User: Which surface does this nanobody cover on its target, a YbaB/EbfC family DNA-binding protein from Rhodococcus?

Target: MLEDVMAGLGEVTAEAMSVDGRVWVQVDGGGGMIALHLAESACRLEAAELSAAILATAHEAARIAARKRDRLLSDLRESFR

Starting nanobody: EVQLVESGGGVVQPGGSLRLSCAASGFDFNFQSIYWYRQAAGIERELIASIDSTGFTDYVDSVKGRFTISRDNSENTMYLQMNSLRAEDTGLYYCAARPPNPPRSWDGFAYWGQGTLVTVSS

Structure prediction before any mutation:
């Protein structure tokens, strides 16, 4: 039980796409970026605009990863009842 | 060949409901996140909802509590149930996915449908 939850926490990943669909980010359970993919049309963005889109997308993926992690921890708490 | 086809759009009065569908062919939804976007006239497309391969759903605040995303992997179809519709929900609604075997990284990672139009007007 505890070992299964700890293994599950280590396997959490999440992903998000930018609002315009040109940026895709995958993160690990701690919110660290593990993959970044850009559509060809993203190359037309100004550098600052592209950087902002990447950052916003990575934050969204991290938020989702945190929600997944919280669900696993909630399941663990229930298992100690 | 990968295709996404949206359907279910239409004209409804404020407070009404619609259910949108996104049918996929050429790949299996099983292992990827699927997304709903919308685009109002003169505004950039915005992400409104997502569902991942485990069934976790996420929503932007403007639709949370009114919209529900779901998936039927046996039908390779995603749905967006839209309740309590408002005039500001008017727009073209797209589904998008990044399937397990996408094209090369710089070539575009989202497969897009053509969109289905939702009009909320009295």
């Amino acid at each position: 039980m505890l070992e299964d939850v700890m293994a599950g926490l280590g396997e959490v990943t999440a992903e998000a796409m930018s609002v315009d669909g040109r940026v895709w980010v995958q993160v690990d359970g701690g919110g660290g970026m593990i993959a970044l993919h850009l559509a060809e049309s993203a190359c037309r963005l100004e550098a600052a605009e592209l950087s902002a889109a990447i950052l916003a997308t990575a934050h969204e993926a991290a938020r989702i990863a945190a929600r997944k992690r919280d669900r696993l921890l909630s399941d663990l708490r229930e298992s100690f009842r | 060949e990968v295709q996404l086809v949206e359907s279910g759009g239409g004209v409804v009065q404020p407070g009404g409901s619609l259910r949108l569908s996104c049918a996929a062919s050429g790949f299996d939804f099983n292992f990827q996140s699927i997304y709903w976007y919308r685009q109002a006239a003169g505004i950039e497309r915005e992400l409104i909802a997502s569902i991942d391969s485990t069934g976790f759903t996420d929503y932007v605040d403007s639709v949370k509590g009114r919209f529900t995303i779901s998936r039927d992997n046996s039908e390779n179809t995603m749905y967006l149930q839209m309740n309590s519709l408002r005039a500001e929900d008017t727009g073209l609604y797209y589904c998008a996915a990044r399937p397990p075997n996408p094209p090369r990284s710089w070539d575009g990672f989202a497969y897009w449908g053509q969109g289905t139009l939702v009009t909320v007007s009295s």

Advisor: It covers a patch of strands and loops around target M17 and W24, plus a helix bearing positively charged R67, K68 and R71. All structures and binding outcomes here are computed predictions, not measurements. Numbering is sequential along each chain, with no antibody scheme.

User: What does Q32A/T54D/T57P/D107E do to the binder?

Advisor: Binder Q32, T54 and T57 make no steady contact, while D107 sits near the like-charged target E40. The predicted gain is large, making this the best design so far. In CDR2, D54 forms a salt bridge with target K68, and P57's backbone hydrogen-bonds to target R67. The E40 repulsion disappears, and binder Y35 and Y37 gain hydrogen bonds to target E15 and G21. Better charge matching probably helps, though no mutation is isolated.

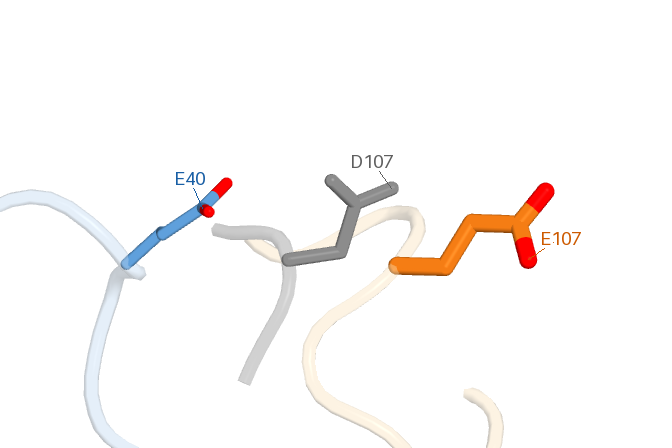
D107E near target E40, with the old side chain gray, the new one orange and target residues blue. Each close-up shows one of several predicted models, with close polar atoms joined by dashes; the description keeps to bonds found in a majority of the models.

User: Building on that, what about S33Y/F56W?

Advisor: S33 in CDR1 hydrogen-bonds to target E15, and F56 in CDR2 lies against target I64, R67 and K68. This variant is predicted to be strongly deleterious. It has no reliable pose, perhaps because the larger rings crowd the interface.

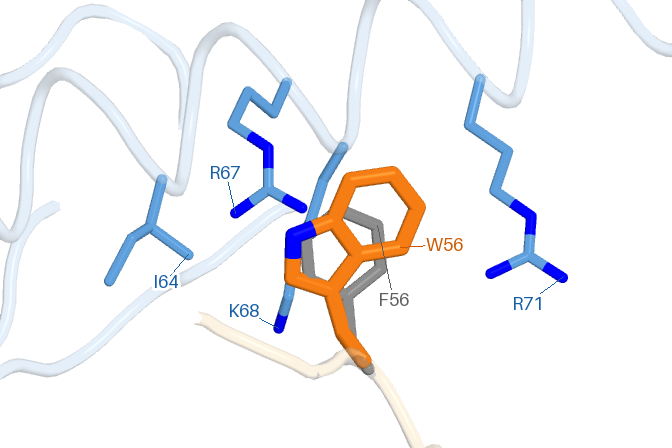
F56W overlaid on the earlier pose, with target I64, R67, K68 and R71.

User: And Y35F/D54L?

Advisor: Binder Y35 hydrogen-bonds to target E15 and touches M17, while D54 pairs with target K68. A large loss is predicted, with the binder's placement uncertain. Removing both the hydroxyl and the acid plausibly costs those polar links.

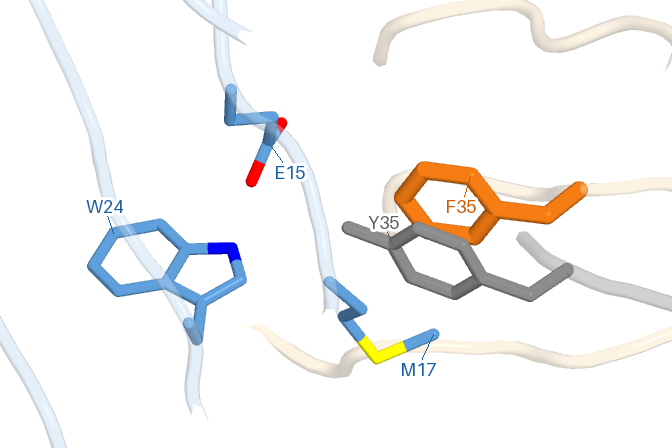
Y35F beside target E15, M17 and W24.

User: How does F56Y/D58G fare?

Advisor: Binder F56 rests on the helix. Nearby D58 forms salt bridges with target R63 and R67 and touches I64, though close to acidic E60. The pair is predicted to weaken binding greatly. No dependable pose emerges, but glycine cannot supply those salt bridges.

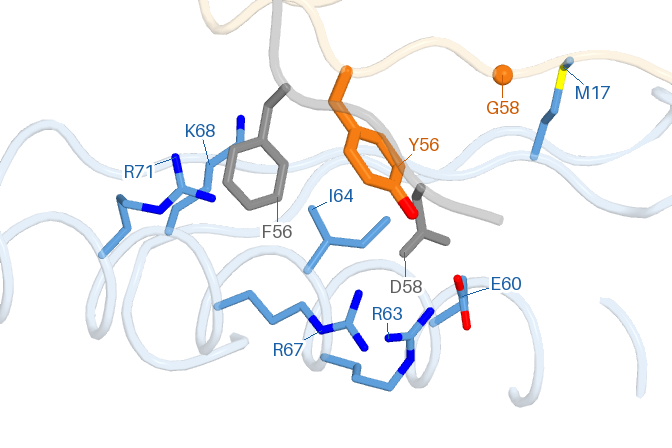
F56Y/D58G with target E60, R63, I64, R67, K68 and R71.

User: What about G55D/P100E?

Advisor: Neither G55 in CDR2 nor P100 in CDR3 steadily touches the target. The variant is predicted to be beneficial and becomes the best design so far. The new residues make no steady contact either, so contacts don't explain it. Longer-range attraction to the basic helix is one possibility.

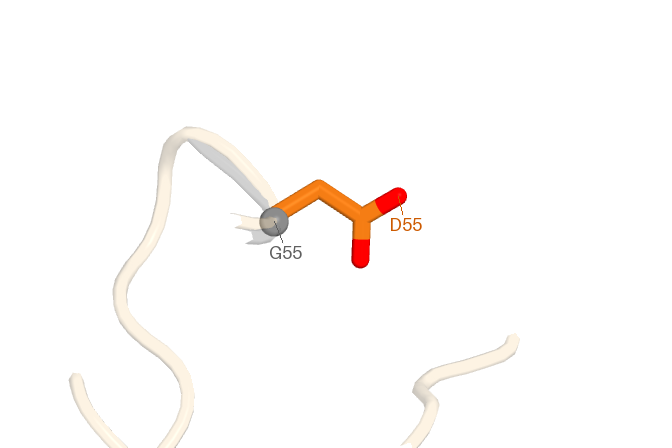
G55D, with no target residue near enough to draw.

User: And F29L/G108P?

Advisor: F29 in CDR1 and G108 in CDR3 have no stable target partners. The change is predicted to be neutral and is not kept. Both positions remain unengaged. Binder N101 and P103 gain contact with target W24 and H37, while binder Y37 leaves target M17.

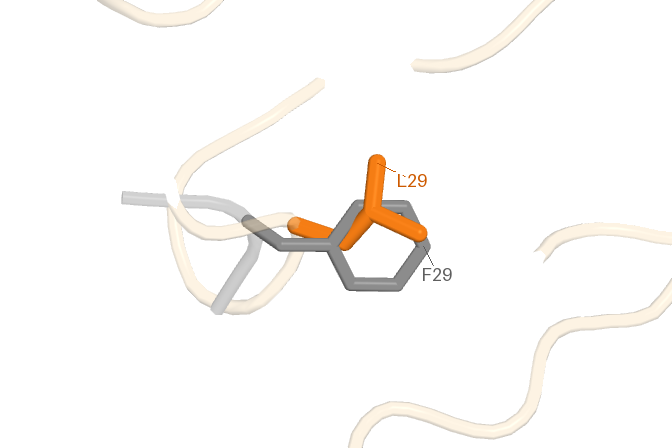
F29L, with no target residue within drawing range.

User: What happens with Y35D/D52E/D54K/F109Y?

Advisor: Binder Y35 contacts target E15 and M17. D52 pairs with target K68, which D54 now only grazes. F109 in CDR3 nestles among target M17, R22, V23, W24, H37, L38 and A39. The predicted loss is large, with no trustworthy pose. Placing acid near E15 and lysine near K68 may cause repulsion.

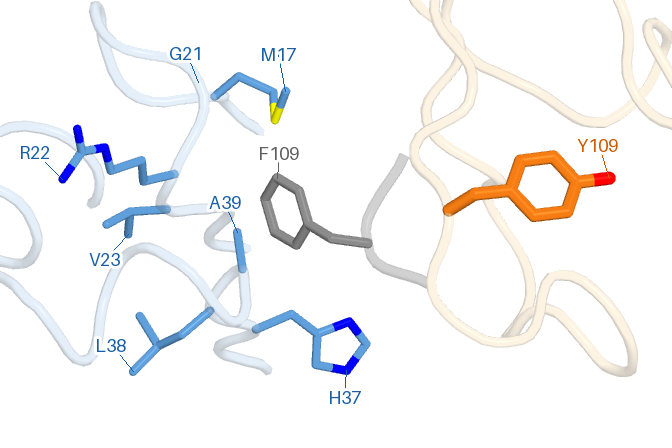
F109Y overlaid on the earlier pose, with target M17, V23, H37, L38 and A39.

User: And I34L/P57T/D58Y/E100R?

Advisor: Binder I34 and E100 lack steady contacts, P57's backbone bonds to target R67, and D58 pairs with target R63 and R67. Binding is predicted to weaken sharply. The placement is unresolved, but removing two acids and adding arginine probably suits the basic helix poorly.

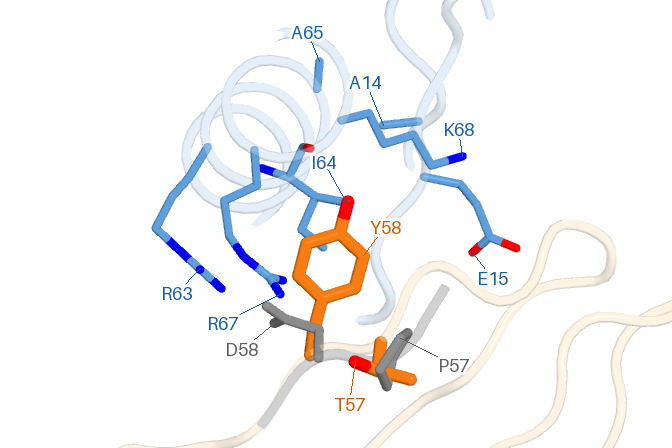
D58Y/P57T overlaid on the earlier pose, with target R63, I64, R67 and K68.

User: What about Y35T/D54S/F56V?

Advisor: Binder Y35 meets target E15 and M17, D54 brushes target K68, and F56 covers target I64, R67, K68 and R71. The mutations are predicted to be highly deleterious. No pose is convincing, possibly because small branched side chains cannot reach as far as the rings.

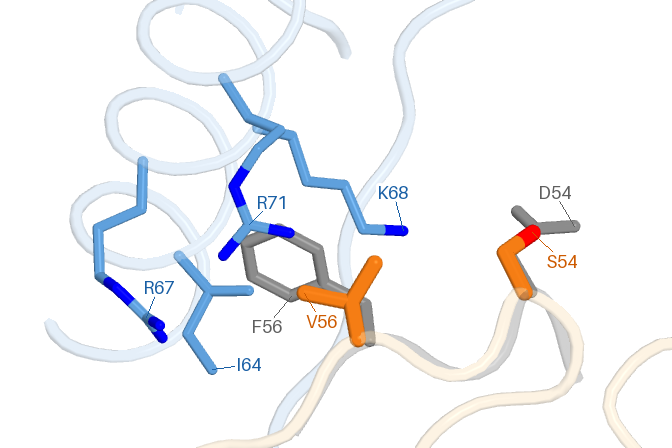
F56V/D54S overlaid on the earlier pose, with target I64, R67, K68 and R71.

User: How about S33D/D52F/F56L/F109R?

Advisor: Binder S33 bonds to target E15, D52 pairs with target K68, F56 covers the helix, and F109 sits on the strand patch. A large predicted loss follows, without a settled pose. Acid beside E15, a lost salt bridge and charge in a largely nonpolar site could each contribute.

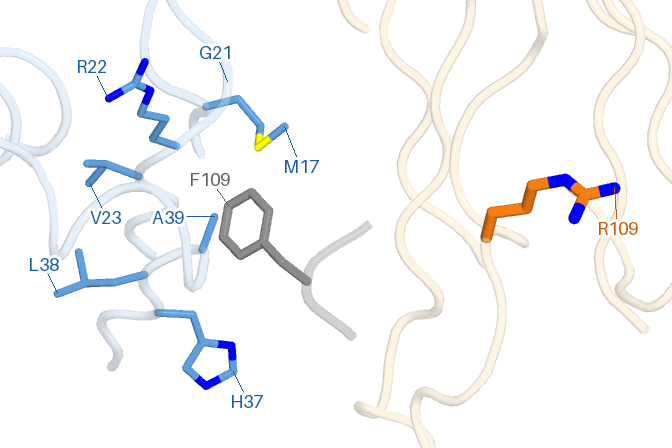
F109R overlaid on the earlier pose, with target M17, R22, V23, H37 and L38.

User: And S33H/F56W?

Advisor: Binder S33 engages target E15, and F56 lies along the helix. This is predicted to weaken binding severely, leaving the pose uncertain. Crowding is again plausible, but both tryptophan variants also enlarge S33, so the effects cannot be separated.

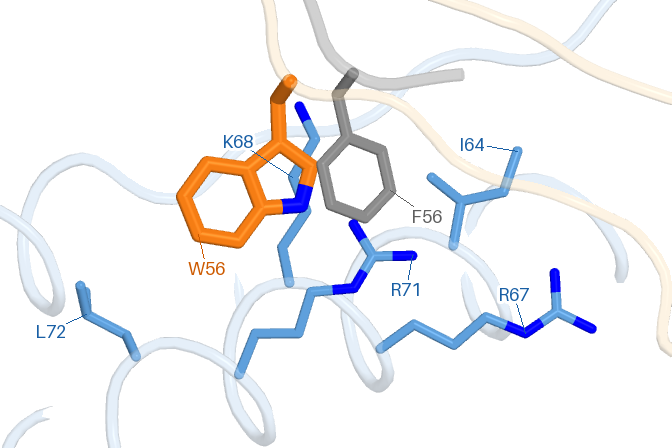
F56W with target I64, R67, K68, R71 and L72.

User: What does S33N/D54E/R98Y do?

Advisor: Binder S33 bonds to target E15, and D54 grazes target K68. R98 in CDR3 lies against target M17 and W24 and hydrogen-bonds to H37. The result is a large predicted loss. N33 and Y98 keep those partners, while E54 has none. Binder Y35 and Y37 lose their hydrogen bonds to target E15 and G21, suggesting that a replacement can preserve its own contacts yet disturb others.

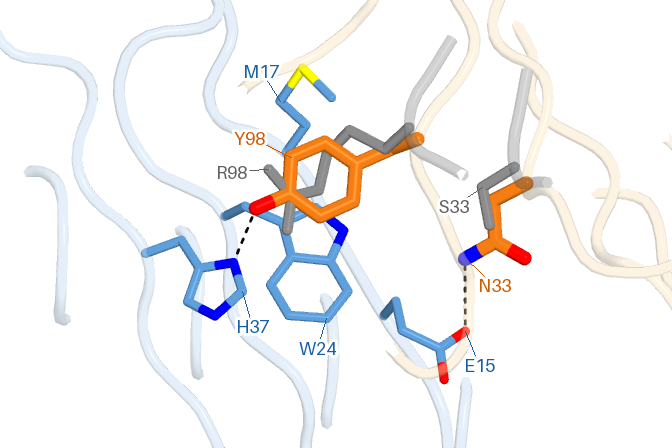
R98Y/S33N with target E15, M17, W24 and H37.

User: And I34L/W106G/G108P?

Advisor: I34 in CDR1 and W106 and G108 in CDR3 make no lasting target contact. The variant is predicted to strengthen binding and becomes the best design so far. The replacements also lack steady contacts. Binder N101 gains target W24 and binder Y37 loses target M17, but both changes also occur in the neutral F29L/G108P, so they don't explain the gain. Altered loop shape or internal packing might.

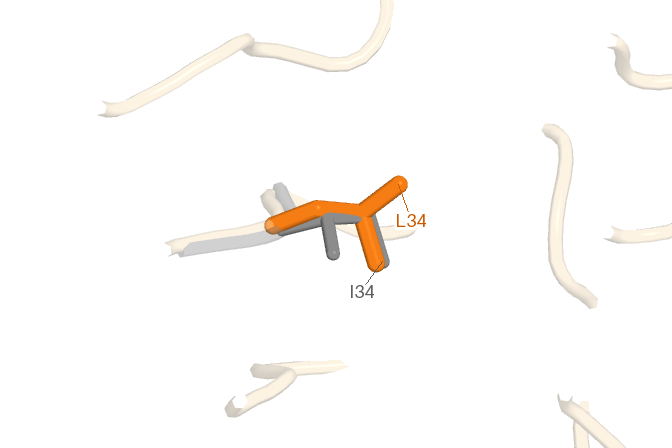
I34L, with no target residue close enough to show.

User: What about F56D/P57W/N101W?

Advisor: Binder F56 covers the helix, P57's backbone bonds to target R67, and N101 touches target W24. This is predicted to be strongly deleterious. D56 forms salt bridges with target K68 and R71, W57 bonds to target R71, and W101 to target H37. However, the pose shifts, and binder Y37 loses its hydrogen bonds to the backbone of target S18 and G21. The new salt bridges apparently cannot make up for the original fit.

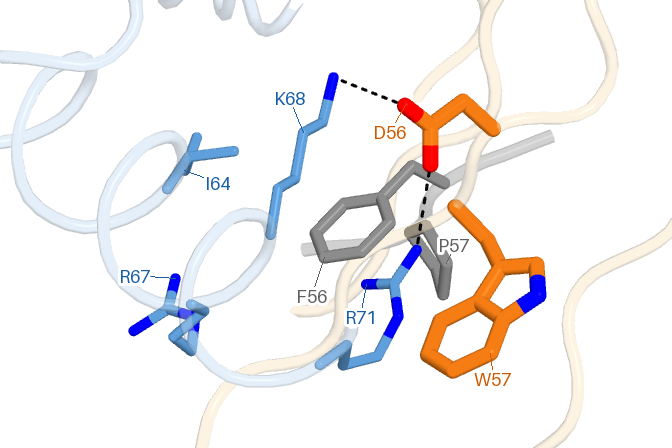
F56D/P57W with target I64, R67, K68 and R71.

User: How does D58T/N101R/A110V fare?

Advisor: Binder D58 pairs with target R63 and R67, N101 touches target W24, and A110 skims target M17. The predicted loss is large. T58 retains only target I64, R101 has no steady partner, and V110 still skims M17. Binder R98 gains a salt bridge to target E15, but framework Y37 and R45 lose bonds to the target loop. Losing D58's salt bridges is a likely contributor.

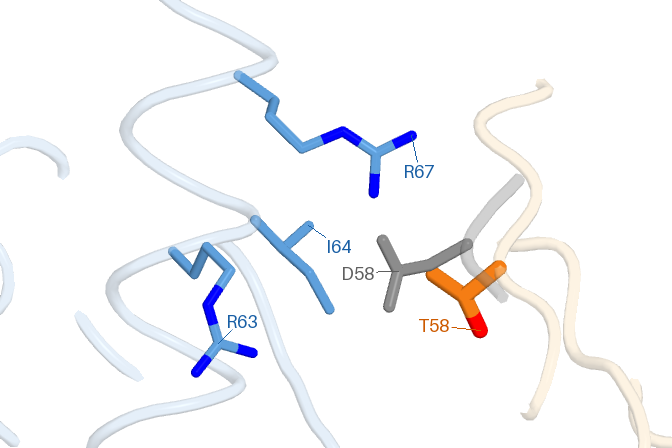
D58T with target R63, I64 and R67.

User: And D54M/P103Q/A110D?

Advisor: In the best design so far, D54 again pairs with target K68, while P103 and A110 lightly touch target H37 and M17. Binding is predicted to weaken greatly, and no reliable pose results. The missing salt bridge or an acid beside nonpolar M17 may be responsible.

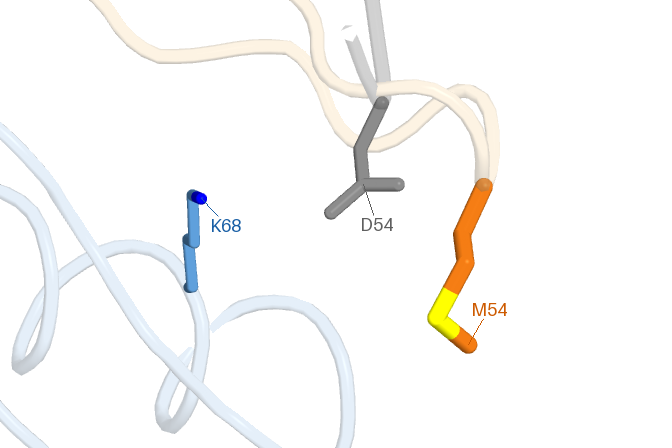
D54M with target K68.

User: Which design is best overall?

Advisor: The one combining Q32A/T54D/T57P/D107E, G55D/P100E and I34L/W106G/G108P. It shows a large predicted gain over the start and a confidently modelled interface.

Final nanobody: EVQLVESGGGVVQPGGSLRLSCAASGFDFNFASLYWYRQAAGIERELIASIDSDDFPDYVDSVKGRFTISRDNSENTMYLQMNSLRAEDTGLYYCAARPENPPRSGEPFAYWGQGTLVTVSS

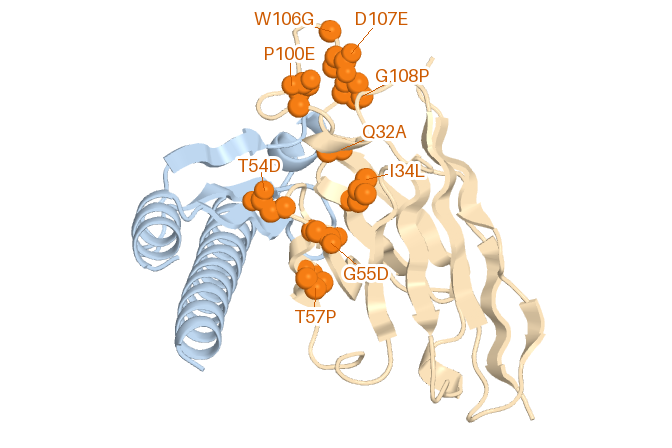
The final complex, with the target pale blue, the binder pale orange and side chains that differ from the start as orange spheres.

User: What does this target want from a binder?

Advisor: Against the helix, the predictions favor an acidic CDR2 around a phenylalanine: binder D52 and D54 for target K68, D58 for target R63 and R67, and F56 lying along the helix, with P57's backbone bonding to target R67.

On the strands, they favor small, polar binder S33 and the hydroxyl-bearing ring of Y35 for target E15, with long R98 and nonpolar F109 against target M17, W24 and H37. Framework Y37, R45 and L47 hydrogen-bond to the target backbone from S18 to G21.

The predictions disfavor enlarging binder S33, replacing Y35, F56 or F109, and altering the CDR2 aspartates. Because mutations come in groups, each preference is an inference. The predicted gains all keep the starting design's main contact residues and change positions around them.